The target was the IrrE N-terminal-like domain-containing protein from Bacillaceae.

Target sequence: MNFPQYTTTALEDWVTNWYLNRNFHYPNELILPKIAMHYEIFVKYKPFASHYTRFGRYKEIVLNSTLDKATQREQFFHELCHAVRHVGKQTMLLDAFRELQERDANHFTLYAALPHHMIMNYDFNESELIERWAHDFGVSYELCEERLIKIIRLSGCTK

Starting minibinder sequence: QSFQEFLEEMRADVASVKTPEEARLELAQAKEDLEDSKAYKAEVEKEEPNNKDMAEDAEQKITKASTLINLLEERIVKLAAQAQ

All structures and binding outcomes described here were computed, and none was measured.

## Mutant 1: binder Asp13

Asp13, on the binder's first helix, lay against target Arg57. Binding was evaluated for histidine in place of Asp13, which was predicted to hurt. No reliable pose emerged, but an acid probably suited the positively charged arginine better. The starting design remained the running best.

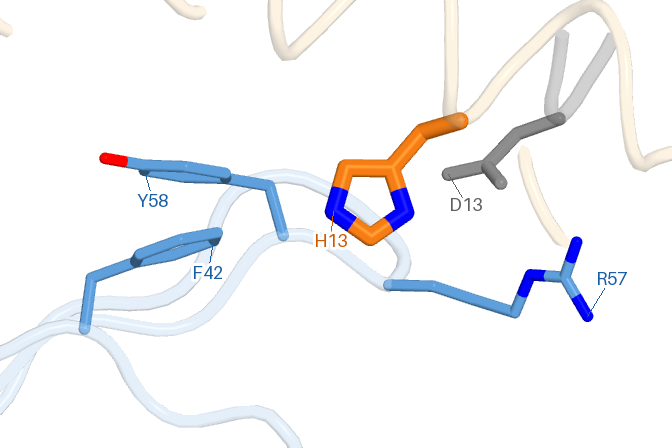
Histidine (orange) in place of binder Asp13 (gray), with target Phe42, Arg57 and Tyr58 (blue). Each close-up shows one of several predicted models, with close polar atoms joined by dashes; a bond that most other predictions lack is treated as absent in the text.

## Mutant 2: binder Gln60 and Lys61

On the third helix, Gln60 grazed target Lys46, while Lys61 hydrogen-bonded to target His51 and rested on Thr53 and Phe55. Relative to the running best, lysine in place of Gln60 with arginine in place of Lys61 made a poorer predicted binder. Its pose was uncertain. Repulsion from target Lys46 or a poorly fitting arginine could have been responsible, and neither replacement was kept.

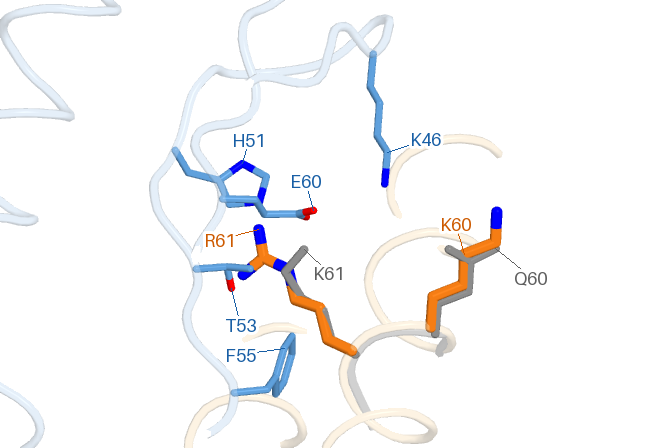
Lysine and arginine in place of binder Gln60 and Lys61, laid onto the earlier pose, with target Lys46, His51, Thr53 and Phe55.

## Mutant 3: binder Met10

Met10, on the first helix, touched target Tyr58. The model suggested that lysine in place of Met10 left affinity lower than before. It could not place the mutant confidently, though a charge may have been costly beside that aromatic surface.

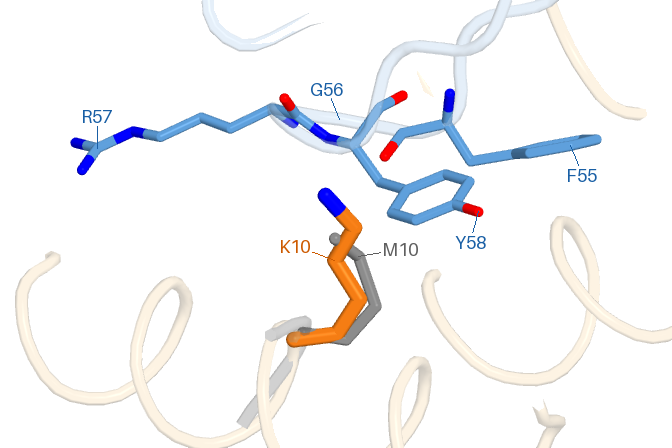
Lysine in place of binder Met10, laid onto the earlier pose, with target Phe55, Gly56, Arg57 and Tyr58.

## Mutant 4: binder Ser2

Ser2, at the start of the first helix, made no lasting contact with the target. With glycine in place of Ser2, the mutant was expected to bind more tightly, and it became the running best. Gly2 only brushed target Lys44. Elsewhere, binder Glu5 settled against target Phe42, and binder Glu32 and Lys64 gained salt bridges to target Lys89 and Glu60, respectively. A more flexible helix end may have let the binder seat itself better.

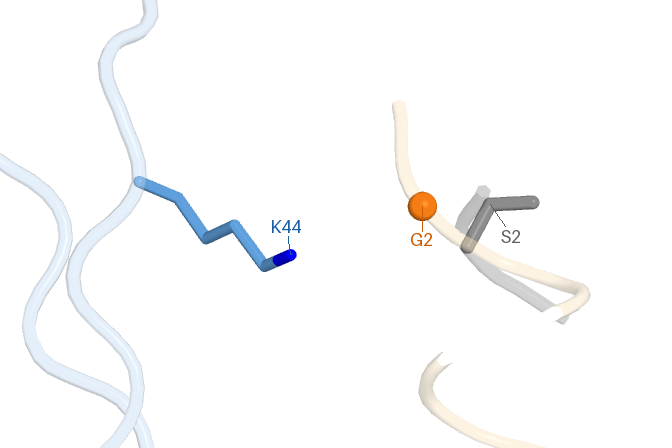
Glycine in place of binder Ser2, with target Lys44.

## Mutant 5: binder Glu9

Glu9, on the first helix, lay against target Phe42 and Tyr58. Binding was evaluated for histidine in place of Glu9, which neither helped nor hurt in the prediction and was not kept. Of those two contacts, His9 retained only Tyr58, while binder Gln29 and Asp33 both reached target Arg54, the latter through a salt bridge. The gains and the loss may have cancelled.

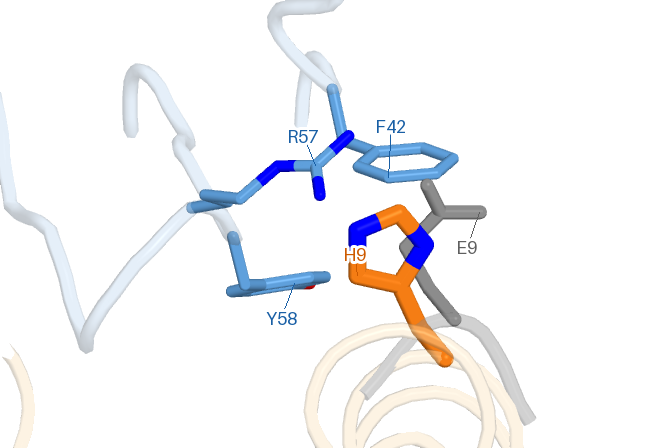
Histidine in place of binder Glu9, with target Phe42, Arg57 and Tyr58.

## Mutant 6: binder Ala65

Ala65, on the third helix, sat against target Phe55. Compared with the running best, leucine in place of Ala65 gave a poorer binder in the model. There was no dependable pose, but the larger side chain probably crowded the target's ring.

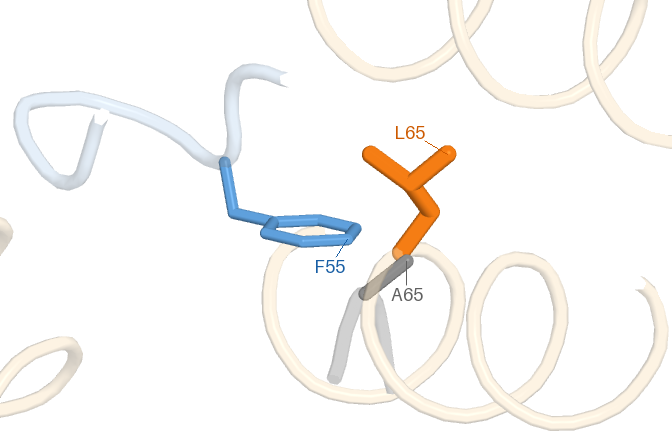
Leucine in place of binder Ala65, with target Phe55.

## Mutant 7: binder Phe6

Phe6, on the first helix, contacted target Phe55 and Tyr58. The model suggested that isoleucine in place of Phe6 left affinity far lower, and it found no convincing pose. Hydrophobicity alone was apparently insufficient, perhaps because isoleucine lacks the reach and flat face of a ring.

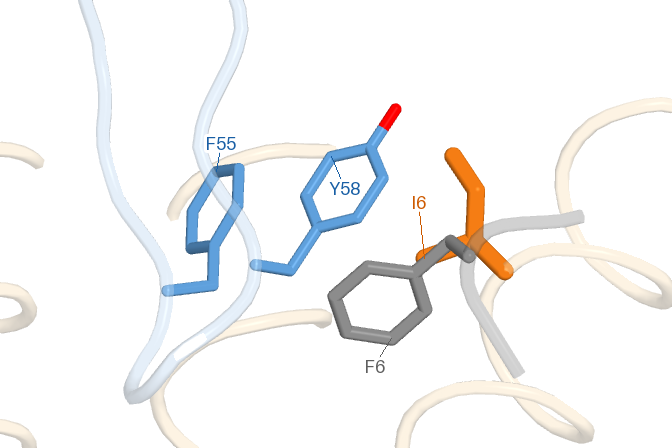
Isoleucine in place of binder Phe6, with target Phe55 and Tyr58.

## Mutant 8: binder Lys64

Lys64, on the third helix, lay along target Phe55 and formed a salt bridge with target Glu60. With aspartate in place of Lys64, the mutant was expected to bind far less tightly than the running best. Its placement was unresolved. A short acid would probably both lose the packing and repel the glutamate.

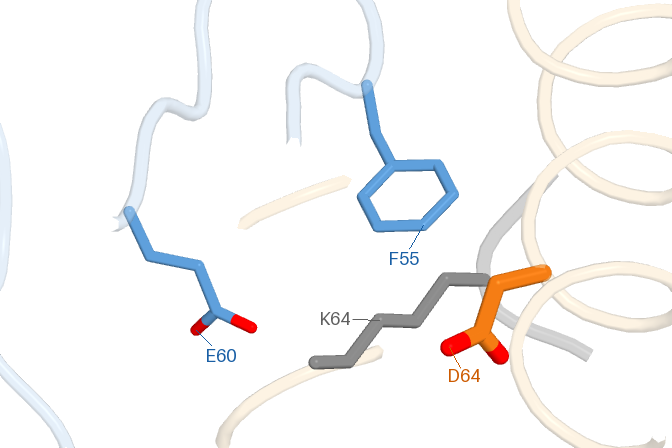
Aspartate in place of binder Lys64, with target Phe55 and Glu60.

## Mutant 9: binder Asp36

Asp36, on the second helix, leaned on target Lys89 and formed a salt bridge with it. Binding was computed for glutamate in place of Asp36, which neither helped nor hurt. Glu36 preserved both interactions, suggesting that either acid could reach the flexible lysine. Asp36 stayed.

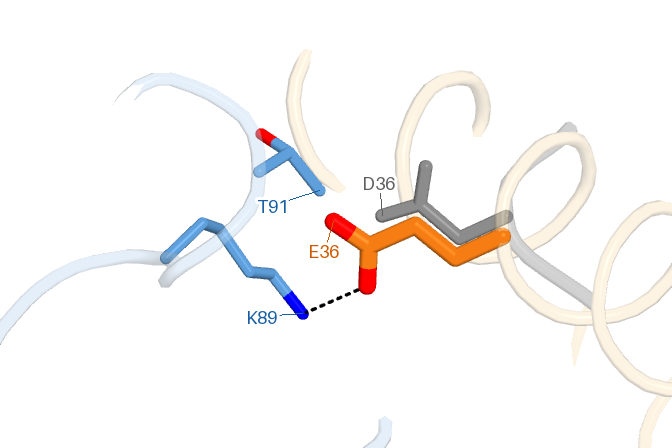
Glutamate in place of binder Asp36, with target Lys89 and Thr91.

## Mutant 10: binder Leu68

Leu68, on the third helix, only skimmed target Phe55 and Gly56. Relative to the running best, histidine in place of Leu68 made a better predicted binder and was carried forward. His68 touched the same residues just as lightly, and binder Asp36 lost its salt bridge to target Lys89, so the contacts did not explain the gain.

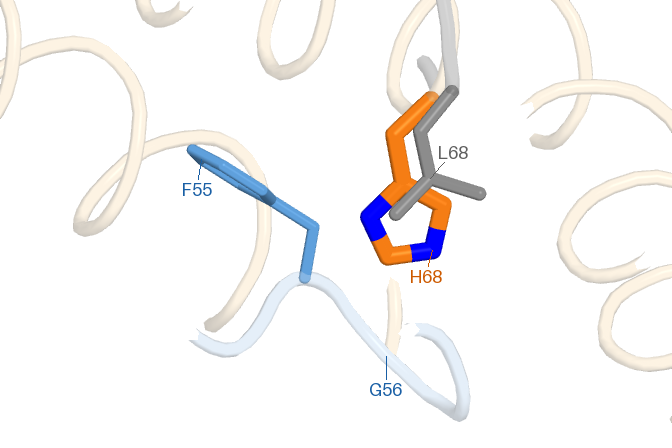
Histidine in place of binder Leu68, with target Phe55 and Gly56.

## Mutant 11: binder His68

His68 sat at the fringe of target Phe55 and Gly56. According to the model, tyrosine in place of His68 left affinity lower, so histidine stayed. Tyr68 pressed more fully against both residues, but binder Met10 lost contact with target Phe55. The bigger ring may have made its contacts at the expense of others.

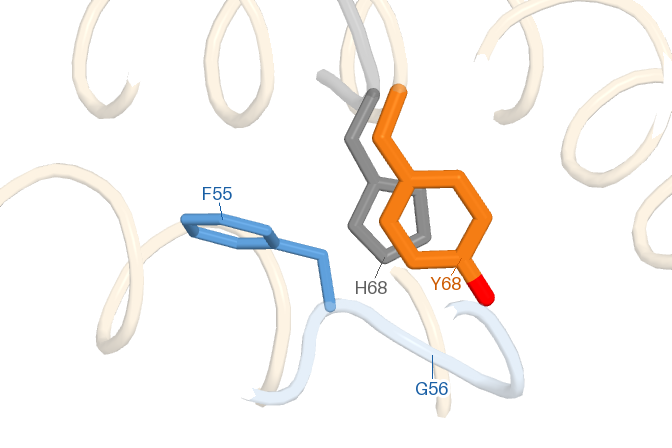
Tyrosine in place of binder His68, with target Phe55 and Gly56.

## Mutant 12: binder Asp13

Asp13 rested on target Arg57 and hydrogen-bonded to its backbone. With glutamate in place of Asp13, the mutant was expected to bind more tightly, and it became the running best. Glu13 kept both interactions and also reached target Gly56, so the extra length probably helped. Binder Met10 shifted from target Phe55 to Gly56, and binder Asp36 regained its bridge to target Lys89.

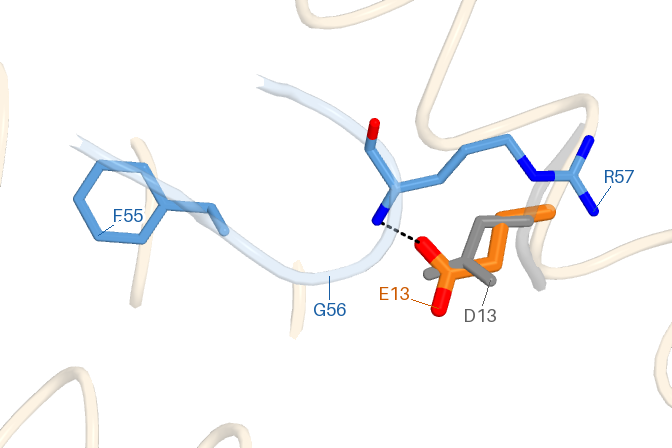
Glutamate in place of binder Asp13, with target Phe55, Gly56 and Arg57.

## Mutant 13: binder Glu9 and Gln60

Glu9 touched target Phe42 and Tyr58, close to the like charge of target Glu40, while Gln60 hydrogen-bonded to target Lys46. Binding was evaluated for phenylalanine in place of Glu9 with glutamate in place of Gln60, which together were predicted to help. Both were kept.

Phe9 nestled against target Phe42, Arg57 and Tyr58, and binder Glu60 formed a salt bridge with target Lys46. Binder Glu13 left target Gly56 and gained a salt bridge to Arg57. Binder Met10 traded target Gly56 and Tyr58 for Phe55, and binder Asp33 hydrogen-bonded to the Gly56 backbone. Aromatic packing, relieved repulsion and new charge pairs were all plausible contributors, but neither replacement could be credited alone.

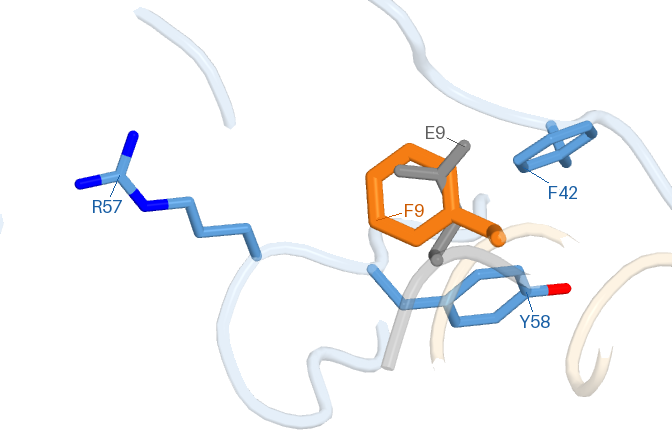
Phenylalanine in place of binder Glu9, with target Phe42, Arg57 and Tyr58.

## Mutant 14: binder Met10 and Lys64

Both residues touched target Phe55, and Lys64 also paired with target Glu60. Relative to the running best, lysine in place of Met10 with leucine in place of Lys64 made a poorer predicted binder. Both new side chains still met Phe55, Lys10 hydrogen-bonded to its backbone, and binder Glu13 and Ser16 gained hydrogen bonds to target Arg57. The lost salt bridge, a partly buried charge at position 10, or both may have outweighed those additions.

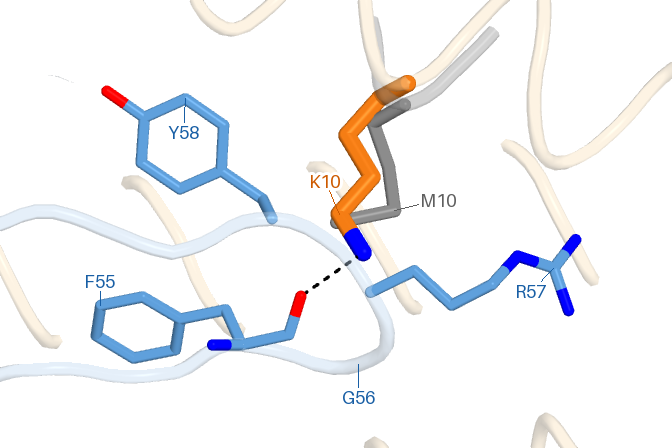
Lysine in place of binder Met10, with target Phe55, Gly56, Arg57 and Tyr58.

## Mutant 15: binder Phe6

Phe6 still lay against target Phe55 and Tyr58. The model suggested that arginine in place of Phe6 left affinity far lower than before. No trustworthy pose resulted. Arginine has a flat tip, but its charge probably suited this aromatic patch poorly.

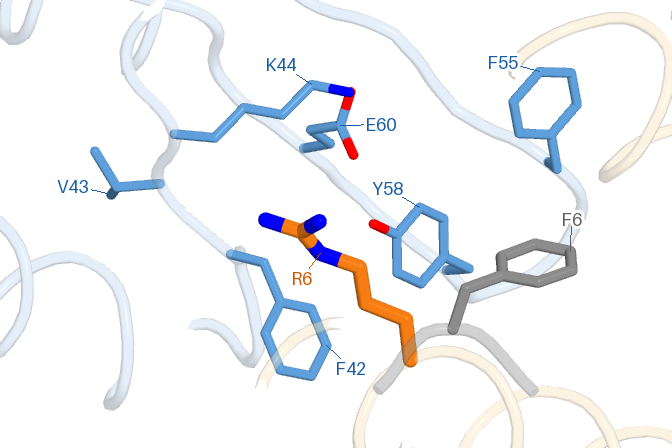
Arginine in place of binder Phe6, with target residues including Phe42, Phe55, Tyr58 and Glu60.

## Mutant 16: binder Phe6

Lysine in place of Phe6 removed the same ring from target Phe55 and Tyr58. This mutant was expected to bind far less tightly than the running best. It too lacked a reliable pose, consistent with a need for aromatic packing here.

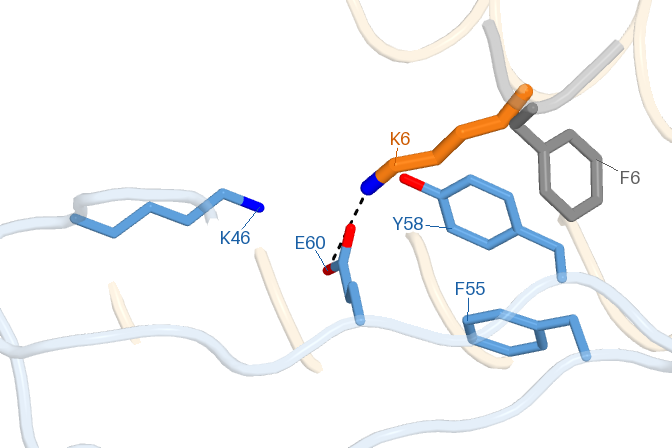
Lysine in place of binder Phe6, with target Lys46, Phe55, Tyr58 and Glu60.

## Mutant 17: binder Gln29

Gln29, on the second helix, made glancing contact with target Arg54. Binding was computed for tryptophan in place of Gln29, which neither helped nor hurt and was not kept. Trp29 found no consistent partner, and binder Lys61 slipped off target Thr53. Position 29 was probably too peripheral to matter much.

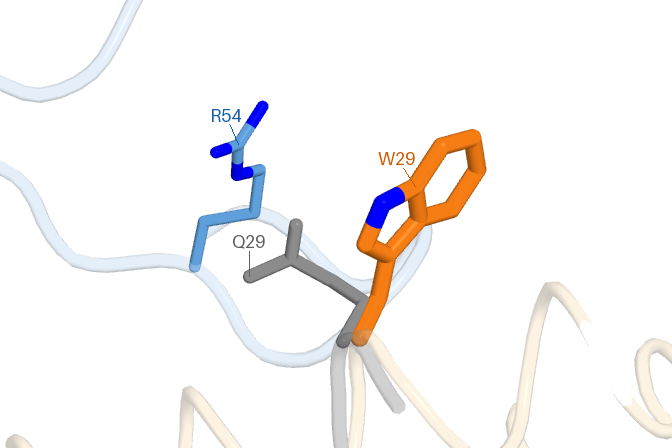
Tryptophan in place of binder Gln29, with target Arg54.

## The final design and the target's preferences

Mutant 13 was the overall best, with predicted binding far better than the start. It carried Gly2, Phe9, Glu13, Glu60 and His68.

Final sequence: QGFQEFLEFMRAEVASVKTPEEARLELAQAKEDLEDSKAYKAEVEKEEPNNKDMAEDAEEKITKASTHINLLEERIVKLAAQAQ

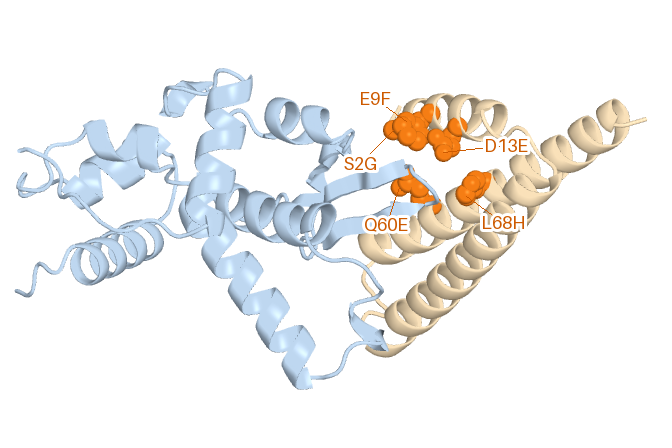
The final complex, with the target pale blue, the binder pale orange and side chains that differ from the start as orange spheres.

The predictions favored close packing around target Phe55 and Tyr58. On the binder, that meant phenylalanine at position 6, nonpolar methionine at 10, small alanine at 65, and lysine at 64 to both cover Phe55 and pair with target Glu60. Binder Lys61 also flanked that ring, while binder Asp53, Met54 and Asp57 covered target Phe48.

Around this core, the favored design matched acids to the target's basic residues: binder Glu5 to Lys44, Glu13 to Arg57, Asp33 to Arg54, Glu32 and Asp36 to Lys89, and Asp57 and Glu60 to Lys46. Glutamate was preferred at position 13, whereas either acid served at 36. Binder Phe9 and Glu60 were supported only as a pair, and Gly2 and His68 were favored despite little direct contact.

The predictions argued against losing the binder's ring at position 6 or its lysine at 64, and against introducing lysine at 10, histidine at 13, leucine at 65 or tyrosine at 68.